# A nanobody against a Weeksellaceae demethylase

Let me begin with a tyrosine. It sat on a strand of our target, a demethylase from Weeksellaceae (possibly just one domain of it), in a site that also took in helices and loops. Facing it was a nanobody of 124 residues. Every structure and outcome here was a model's prediction, not a laboratory measurement.

The target sequence: MAEIVENSKKFKVIKVTRAEINNAFGSLGICDACNCSAWTGYYIAVLNSWYCEEDYEKFTEAAKNYPEDHEYESKNFDNAKKLLKI

The starting nanobody: QVQLVESGGGLVQPGGSLRLSCAASGFTSRDFTSGWFRQDPGKEREFVAALSARDGSTAYADSVKGRFTISRDNAKNTLYLQMNNPKPEDTAVYYCARLWGIRRRYSPDDYSYWGQGTQVTVSS

I'll number both chains sequentially, without an antibody scheme. That tyrosine was the target's Tyr51, hydrogen-bonded to the binder's Asp31 in CDR1 and Trp100 in CDR3. Each variant made one change to the best design so far and was compared with it.

## Gly101→Leu

Our first variant, Gly101→Leu in CDR3, ranked far lower. The glycine had only grazed the target's Leu47, and with leucine the model could not place the binder confidently. Perhaps the loop needed glycine's flexibility or small size.

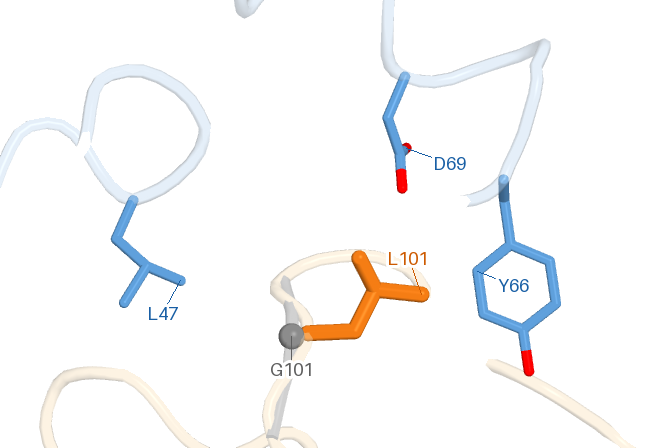
Gly101→Leu near the target's Leu47, Tyr66 and Asp69, with the old side chain gray, the new one orange and target residues blue. Only one of the repeated predictions is pictured each time, with dashes for its possible hydrogen bonds; some don't hold up in repeat predictions, and the text doesn't count them.

## Arg105→Ser

With Arg105→Ser, computed binding fell sharply. This CDR3 arginine had rested against the target's Tyr66 and Glu68 and formed salt bridges with Glu68 and Asp69. Serine, short and neutral, could presumably replace neither role, and no reliable pose emerged.

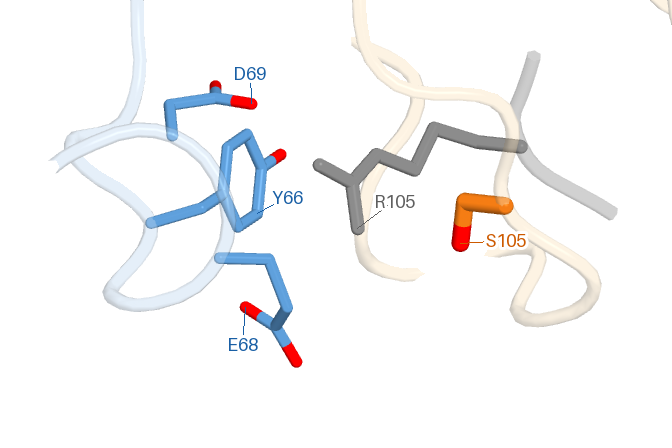
Arg105→Ser beside the target's Tyr66, Glu68 and Asp69.

## Ser112→Thr

Ser112→Thr, in CDR3, scored above the starting design and was carried forward. Serine had hydrogen-bonded to the backbone of the target's Ala62, which threonine merely brushed. The binder's Trp100 also stopped packing against Ala63, and its Tyr113 against Ala62. These losses did not explain the gain.

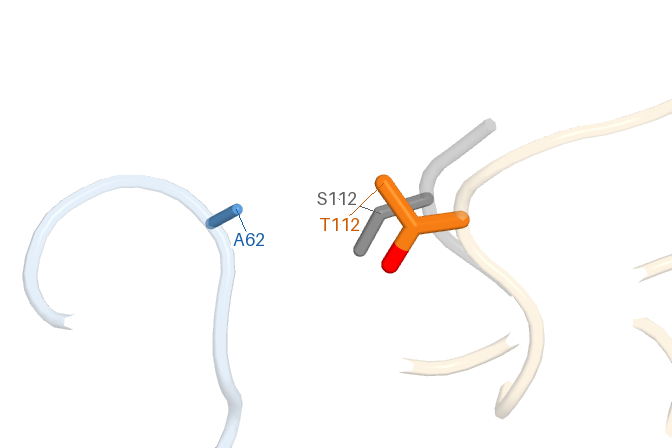
Ser112→Thr next to the target's Ala62.

## Arg54→Leu

In CDR2, Arg54→Leu was predicted to bind better and became the best design so far. Arginine had hardly reached the target's Tyr72, whereas leucine settled against it, as suits a nonpolar side chain beside a ring. Elsewhere, the binder's Ile102 gained packing with the target's Leu47, while Asp31 lost packing with Tyr51 and Arg103 lost a hydrogen bond to Glu68's backbone.

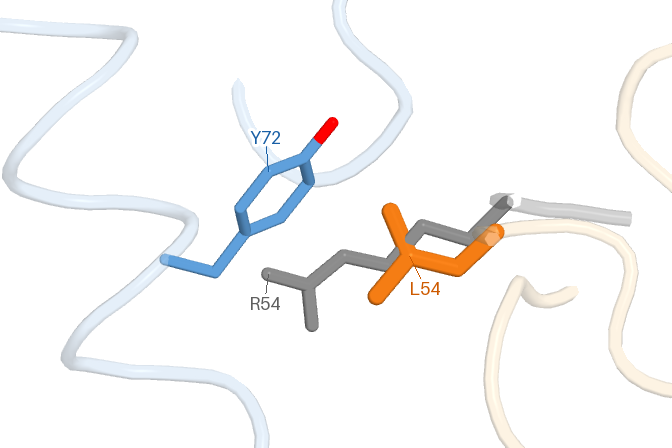
Arg54→Leu alongside the target's Tyr72.

## Arg103→Gly

Arg103→Gly came out behind in the prediction. This CDR3 arginine had lain against the target's Glu68 and Asp69, forming a salt bridge with the latter, and glycine kept no lasting contact. The binder's Thr28 also lost its backbone links to the target's Asp32 and Ala33. The acidic patch seemed to favor a positive partner.

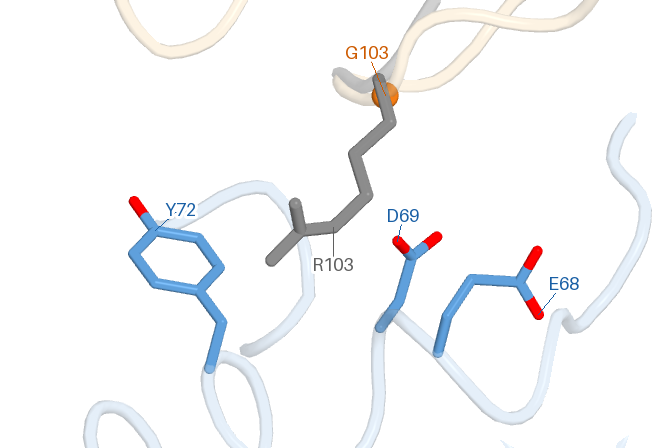
Arg103→Gly with the target's Glu68, Asp69 and Tyr72.

## Trp100→Asp

Trp100→Asp sent computed binding far down. Besides its hydrogen bond to the target's Tyr51, the tryptophan had packed against that ring and against Lys58, Phe59 and Ala62. Aspartate gave no dependable pose, plausibly because a small charged group suited this largely nonpolar surface poorly.

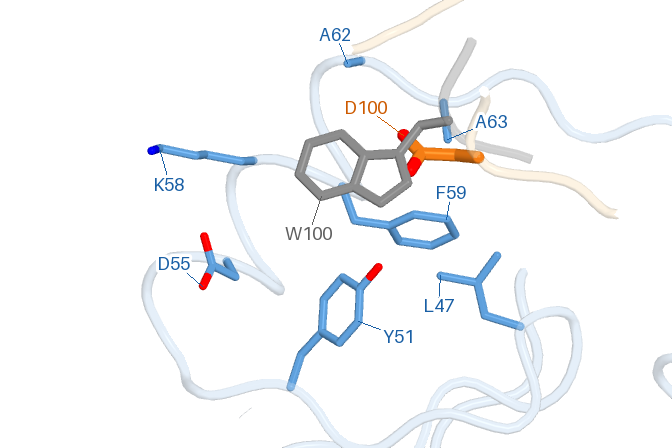
Trp100→Asp among the target's Leu47, Tyr51, Lys58, Phe59 and Ala62.

## Asp31→Arg

Over in CDR1, Asp31→Arg scored far below the best design so far. Aspartate had leaned on the target's Leu47 and hydrogen-bonded to Ser49 and Tyr51. Arginine reversed the charge and added length, either of which might explain why the model found no convincing complex.

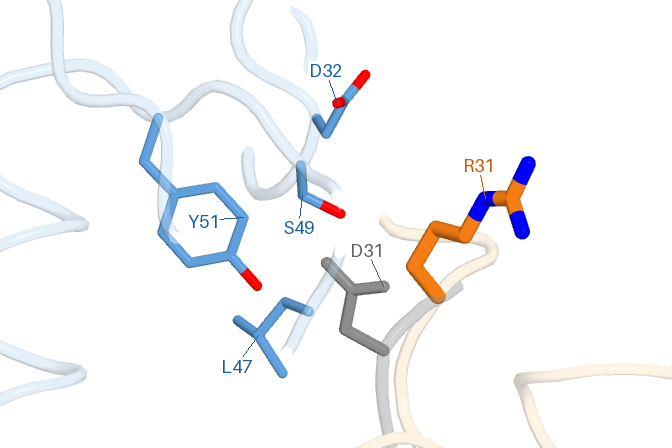
Asp31→Arg near the target's Asp32, Leu47, Ser49 and Tyr51.

## Asp31→Val

Asp31→Val was predicted to bind much worse, and the binder's placement was again uncertain. Valine was nearer aspartate's size, but its side chain could not hydrogen-bond to the target's Ser49 or Tyr51. Compactness alone was apparently insufficient.

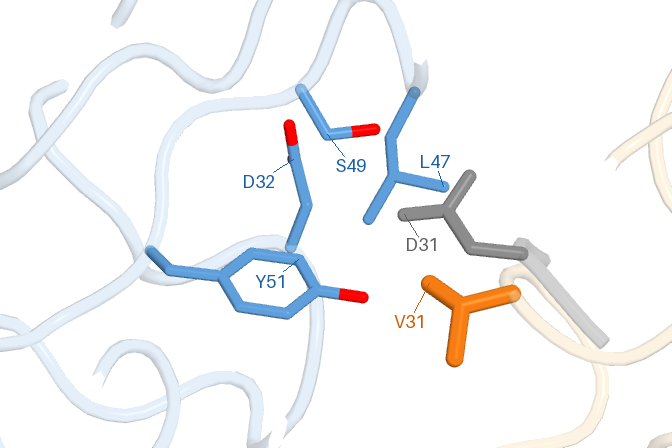
Asp31→Val facing the target's Asp32, Leu47, Ser49 and Tyr51.

## Asp31→Ser

Asp31→Ser ranked much lower too. Serine kept the hydrogen bond to the target's Tyr51 but lost the one to Ser49, along with the Leu47 packing. Although the binder's Trp100 regained contact with Ala63, a hydroxyl seemed a poor substitute for the carboxylate.

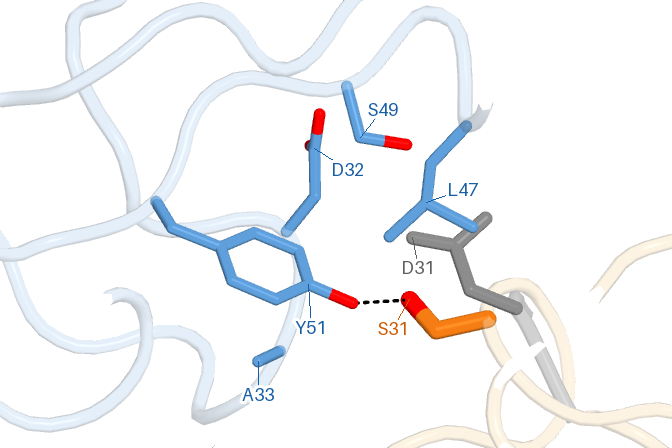
Asp31→Ser with the target's Ala33, Leu47, Ser49 and Tyr51.

## Trp100→Phe

Trp100→Phe finished far behind in the prediction. Phenylalanine still packed against the target's Tyr51, Phe59 and Ala62 and added Ala63, but it lost the Lys58 contact and the hydrogen bond to Tyr51. The binder's Ile102 left Leu47, while Asp31 and Arg103 recovered their earlier contacts with Tyr51 and Glu68's backbone. I would infer that tryptophan's larger ring, its NH donor, or both mattered.

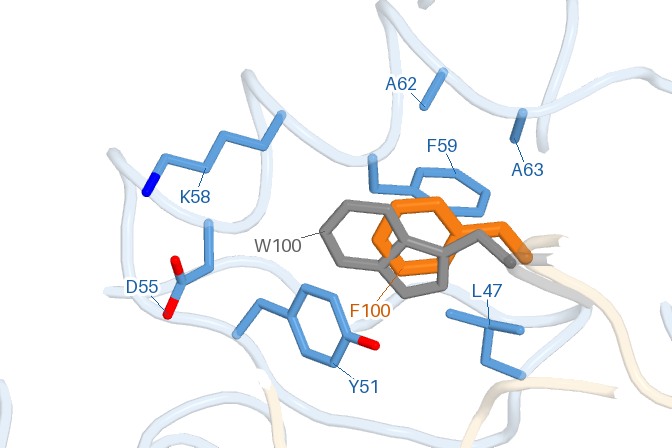
Trp100→Phe amid the target's Tyr51, Lys58, Phe59, Ala62 and Ala63.

## Leu54→Gly

Leu54→Gly left computed binding about level, so leucine stayed. Packing against the target's Tyr72 vanished, while the binder's Arg103 regained its hydrogen bond to Glu68's backbone. Think back to Arg54→Leu: its benefit may have come more from removing arginine than from adding leucine.

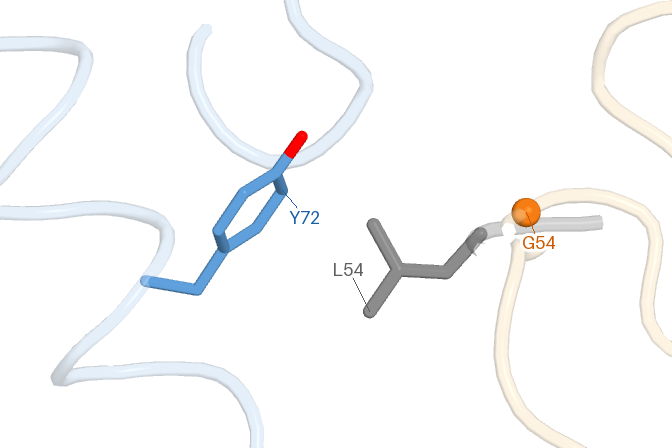
Leu54→Gly opposite the target's Tyr72.

## Ile102→Thr

With Ile102→Thr in CDR3, computed binding went down. Isoleucine had nestled against the target's Leu47 and Tyr72, and threonine held on to neither, though the binder's Arg103 again bonded to Glu68's backbone. The smaller, more polar side chain probably matched these hydrophobic neighbors less well.

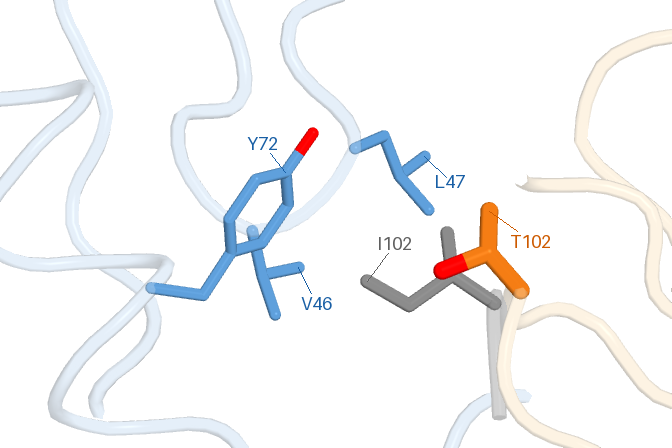
Ile102→Thr near the target's Val46, Leu47 and Tyr72.

## Arg104→Leu

Arg104→Leu, also in CDR3, ranked higher and was carried forward. Neither side chain touched the target consistently, and the binder's Ile102 even lost its packing with Leu47. The contacts left this improvement unexplained.

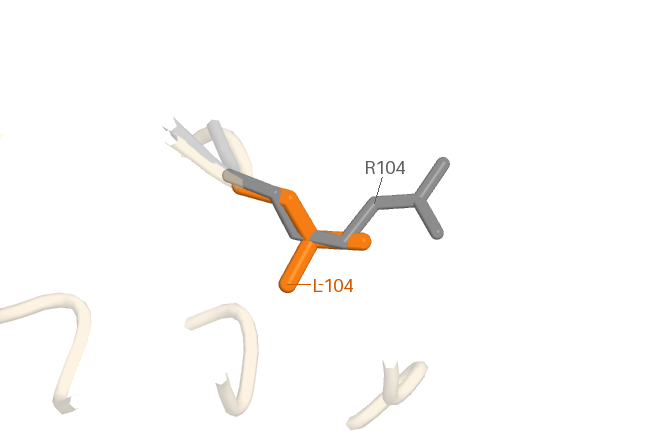
Arg104→Leu, with no target residue near enough to be drawn.

## Arg30→Leu

Arg30→Leu in CDR1 was predicted to bind far worse. Arginine had packed and formed a salt bridge with the target's Asp32, and hydrogen-bonded to Ser49 and the backbone of Asn48. Leucine kept none of this, suggesting a need for a long, positive hydrogen-bond donor. The loop's other contacts shifted too: the binder's Ser29 engaged the target's Ala33 and Tyr51, while Phe27 left Ala33 and Asp55, and Thr28 lost its bond to Asp32's backbone.

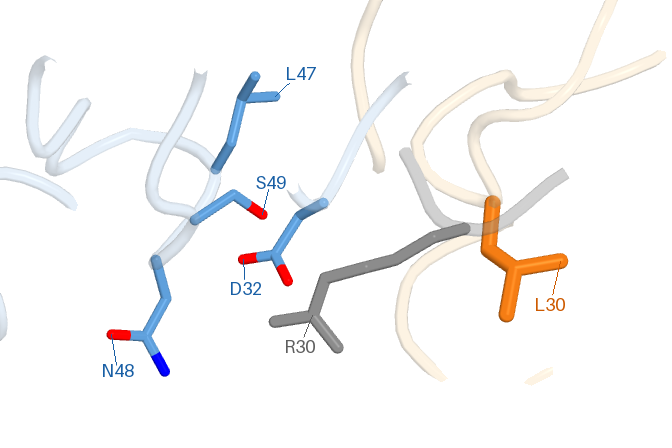
Arg30→Leu beside the target's Asp32, Leu47, Asn48 and Ser49.

## Asp31→Asn

Asp31→Asn scored far below the best design so far. Yet asparagine preserved the contacts with the target's Leu47, Ser49 and Tyr51, even adding a hydrogen bond to Leu47's backbone. The neighboring Arg30 of the binder, however, lost its bonds to Asn48 and Ser49. Since every replacement had removed the negative charge, that charge may have mattered, perhaps by positioning Arg30.

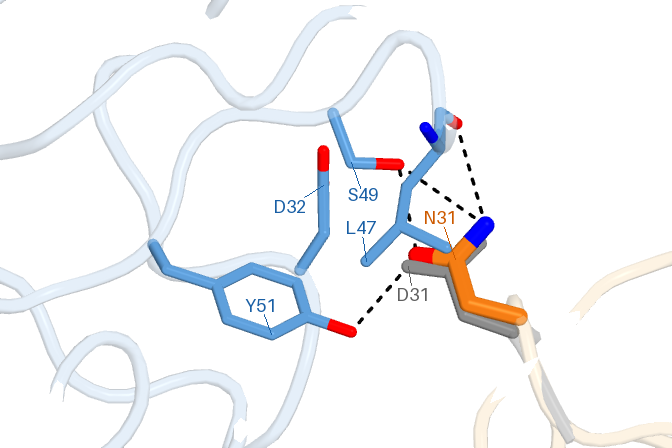
Asp31→Asn against the target's Asp32, Leu47, Ser49 and Tyr51.

## Trp100→Asp with Leu104 in place

Tried on the design now carrying Leu104, Trp100→Asp ranked far lower. Once more, with no ring to cover the target's Tyr51, Lys58, Phe59 and Ala62, the model settled on no trustworthy pose.

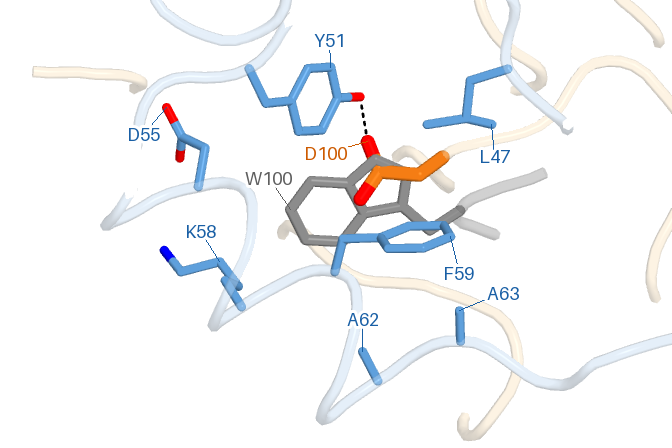
Trp100→Asp surrounded by the target's Tyr51, Asp55, Lys58, Phe59 and Ala62.

## Trp100→Phe with Leu104 in place

On that same design, Trp100→Phe lowered computed binding steeply. Phenylalanine again traded the target's Lys58 for Ala63 and lacked the hydrogen bond to Tyr51. Added packing, of the binder's Asp31 against Tyr51 and its Tyr113 against Ala62, did not appear to compensate.

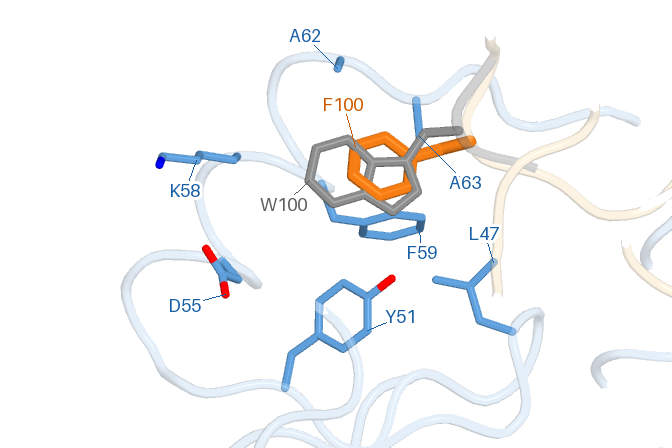
Trp100→Phe beside the target's Tyr51, Lys58, Phe59, Ala62 and Ala63.

## Arg103→Asn

Arg103→Asn scored below the best design so far. The salt bridge to the target's Asp69 became a hydrogen bond, and the binder's Arg30 lost its link to Asn48's backbone. Together with the glycine variant, this suggested that positive charge was useful here.

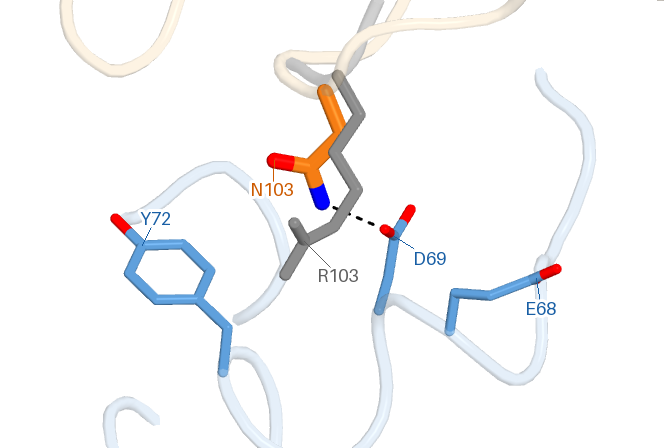
Arg103→Asn near the target's Glu68, Asp69 and Tyr72.

## Tyr113→Leu

Tyr113→Leu in CDR3 came out far behind in the prediction. Tyrosine had only skimmed the target's Ala62, leucine made no stable contact, and the binder's Arg30 again lost its bond to Asn48's backbone. Such modest differences hardly explained the drop; perhaps the ring supported the loop's shape.

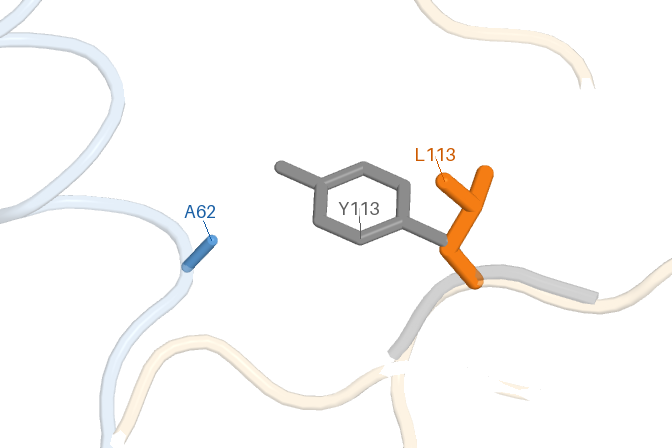
Tyr113→Leu close to the target's Ala62.

## What this target wants from a binder

The best design overall carried Arg54→Leu/Arg104→Leu/Ser112→Thr. It ranked far higher than the start, with a confidently predicted interface.

Its sequence: QVQLVESGGGLVQPGGSLRLSCAASGFTSRDFTSGWFRQDPGKEREFVAALSALDGSTAYADSVKGRFTISRDNAKNTLYLQMNNPKPEDTAVYYCARLWGIRLRYSPDDYTYWGQGTQVTVSS

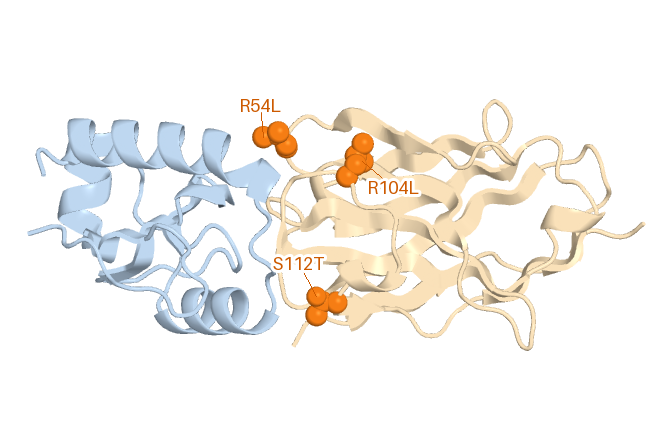
The whole final complex, with the target pale blue, the binder pale orange and side chains differing from the start as orange spheres.

So, back to our tyrosine. Around the target's Tyr51, the predictions favored the binder's Trp100, a broad ring with a hydrogen-bond donor, and Asp31, a short carboxylate that also reached Ser49. They favored long, positive side chains opposite the target's acids: Arg30 at Asp32, Arg103 at Asp69, and Arg105 at Glu68 and Asp69. Near the target's Tyr72, they preferred hydrophobic Ile102. The binder's Phe27, Thr28, Asp109 and Asp110 also made contacts but were never varied.

The predicted gains came at the margins, from threonine at binder position 112 and from replacing arginines with little or no target contact at 54 and 104. The predictions argued against removing the salt-bridging arginines, against even conservative changes to Trp100 or Asp31, and against assuming that lightly contacting residues such as Gly101 and Tyr113 were free to change.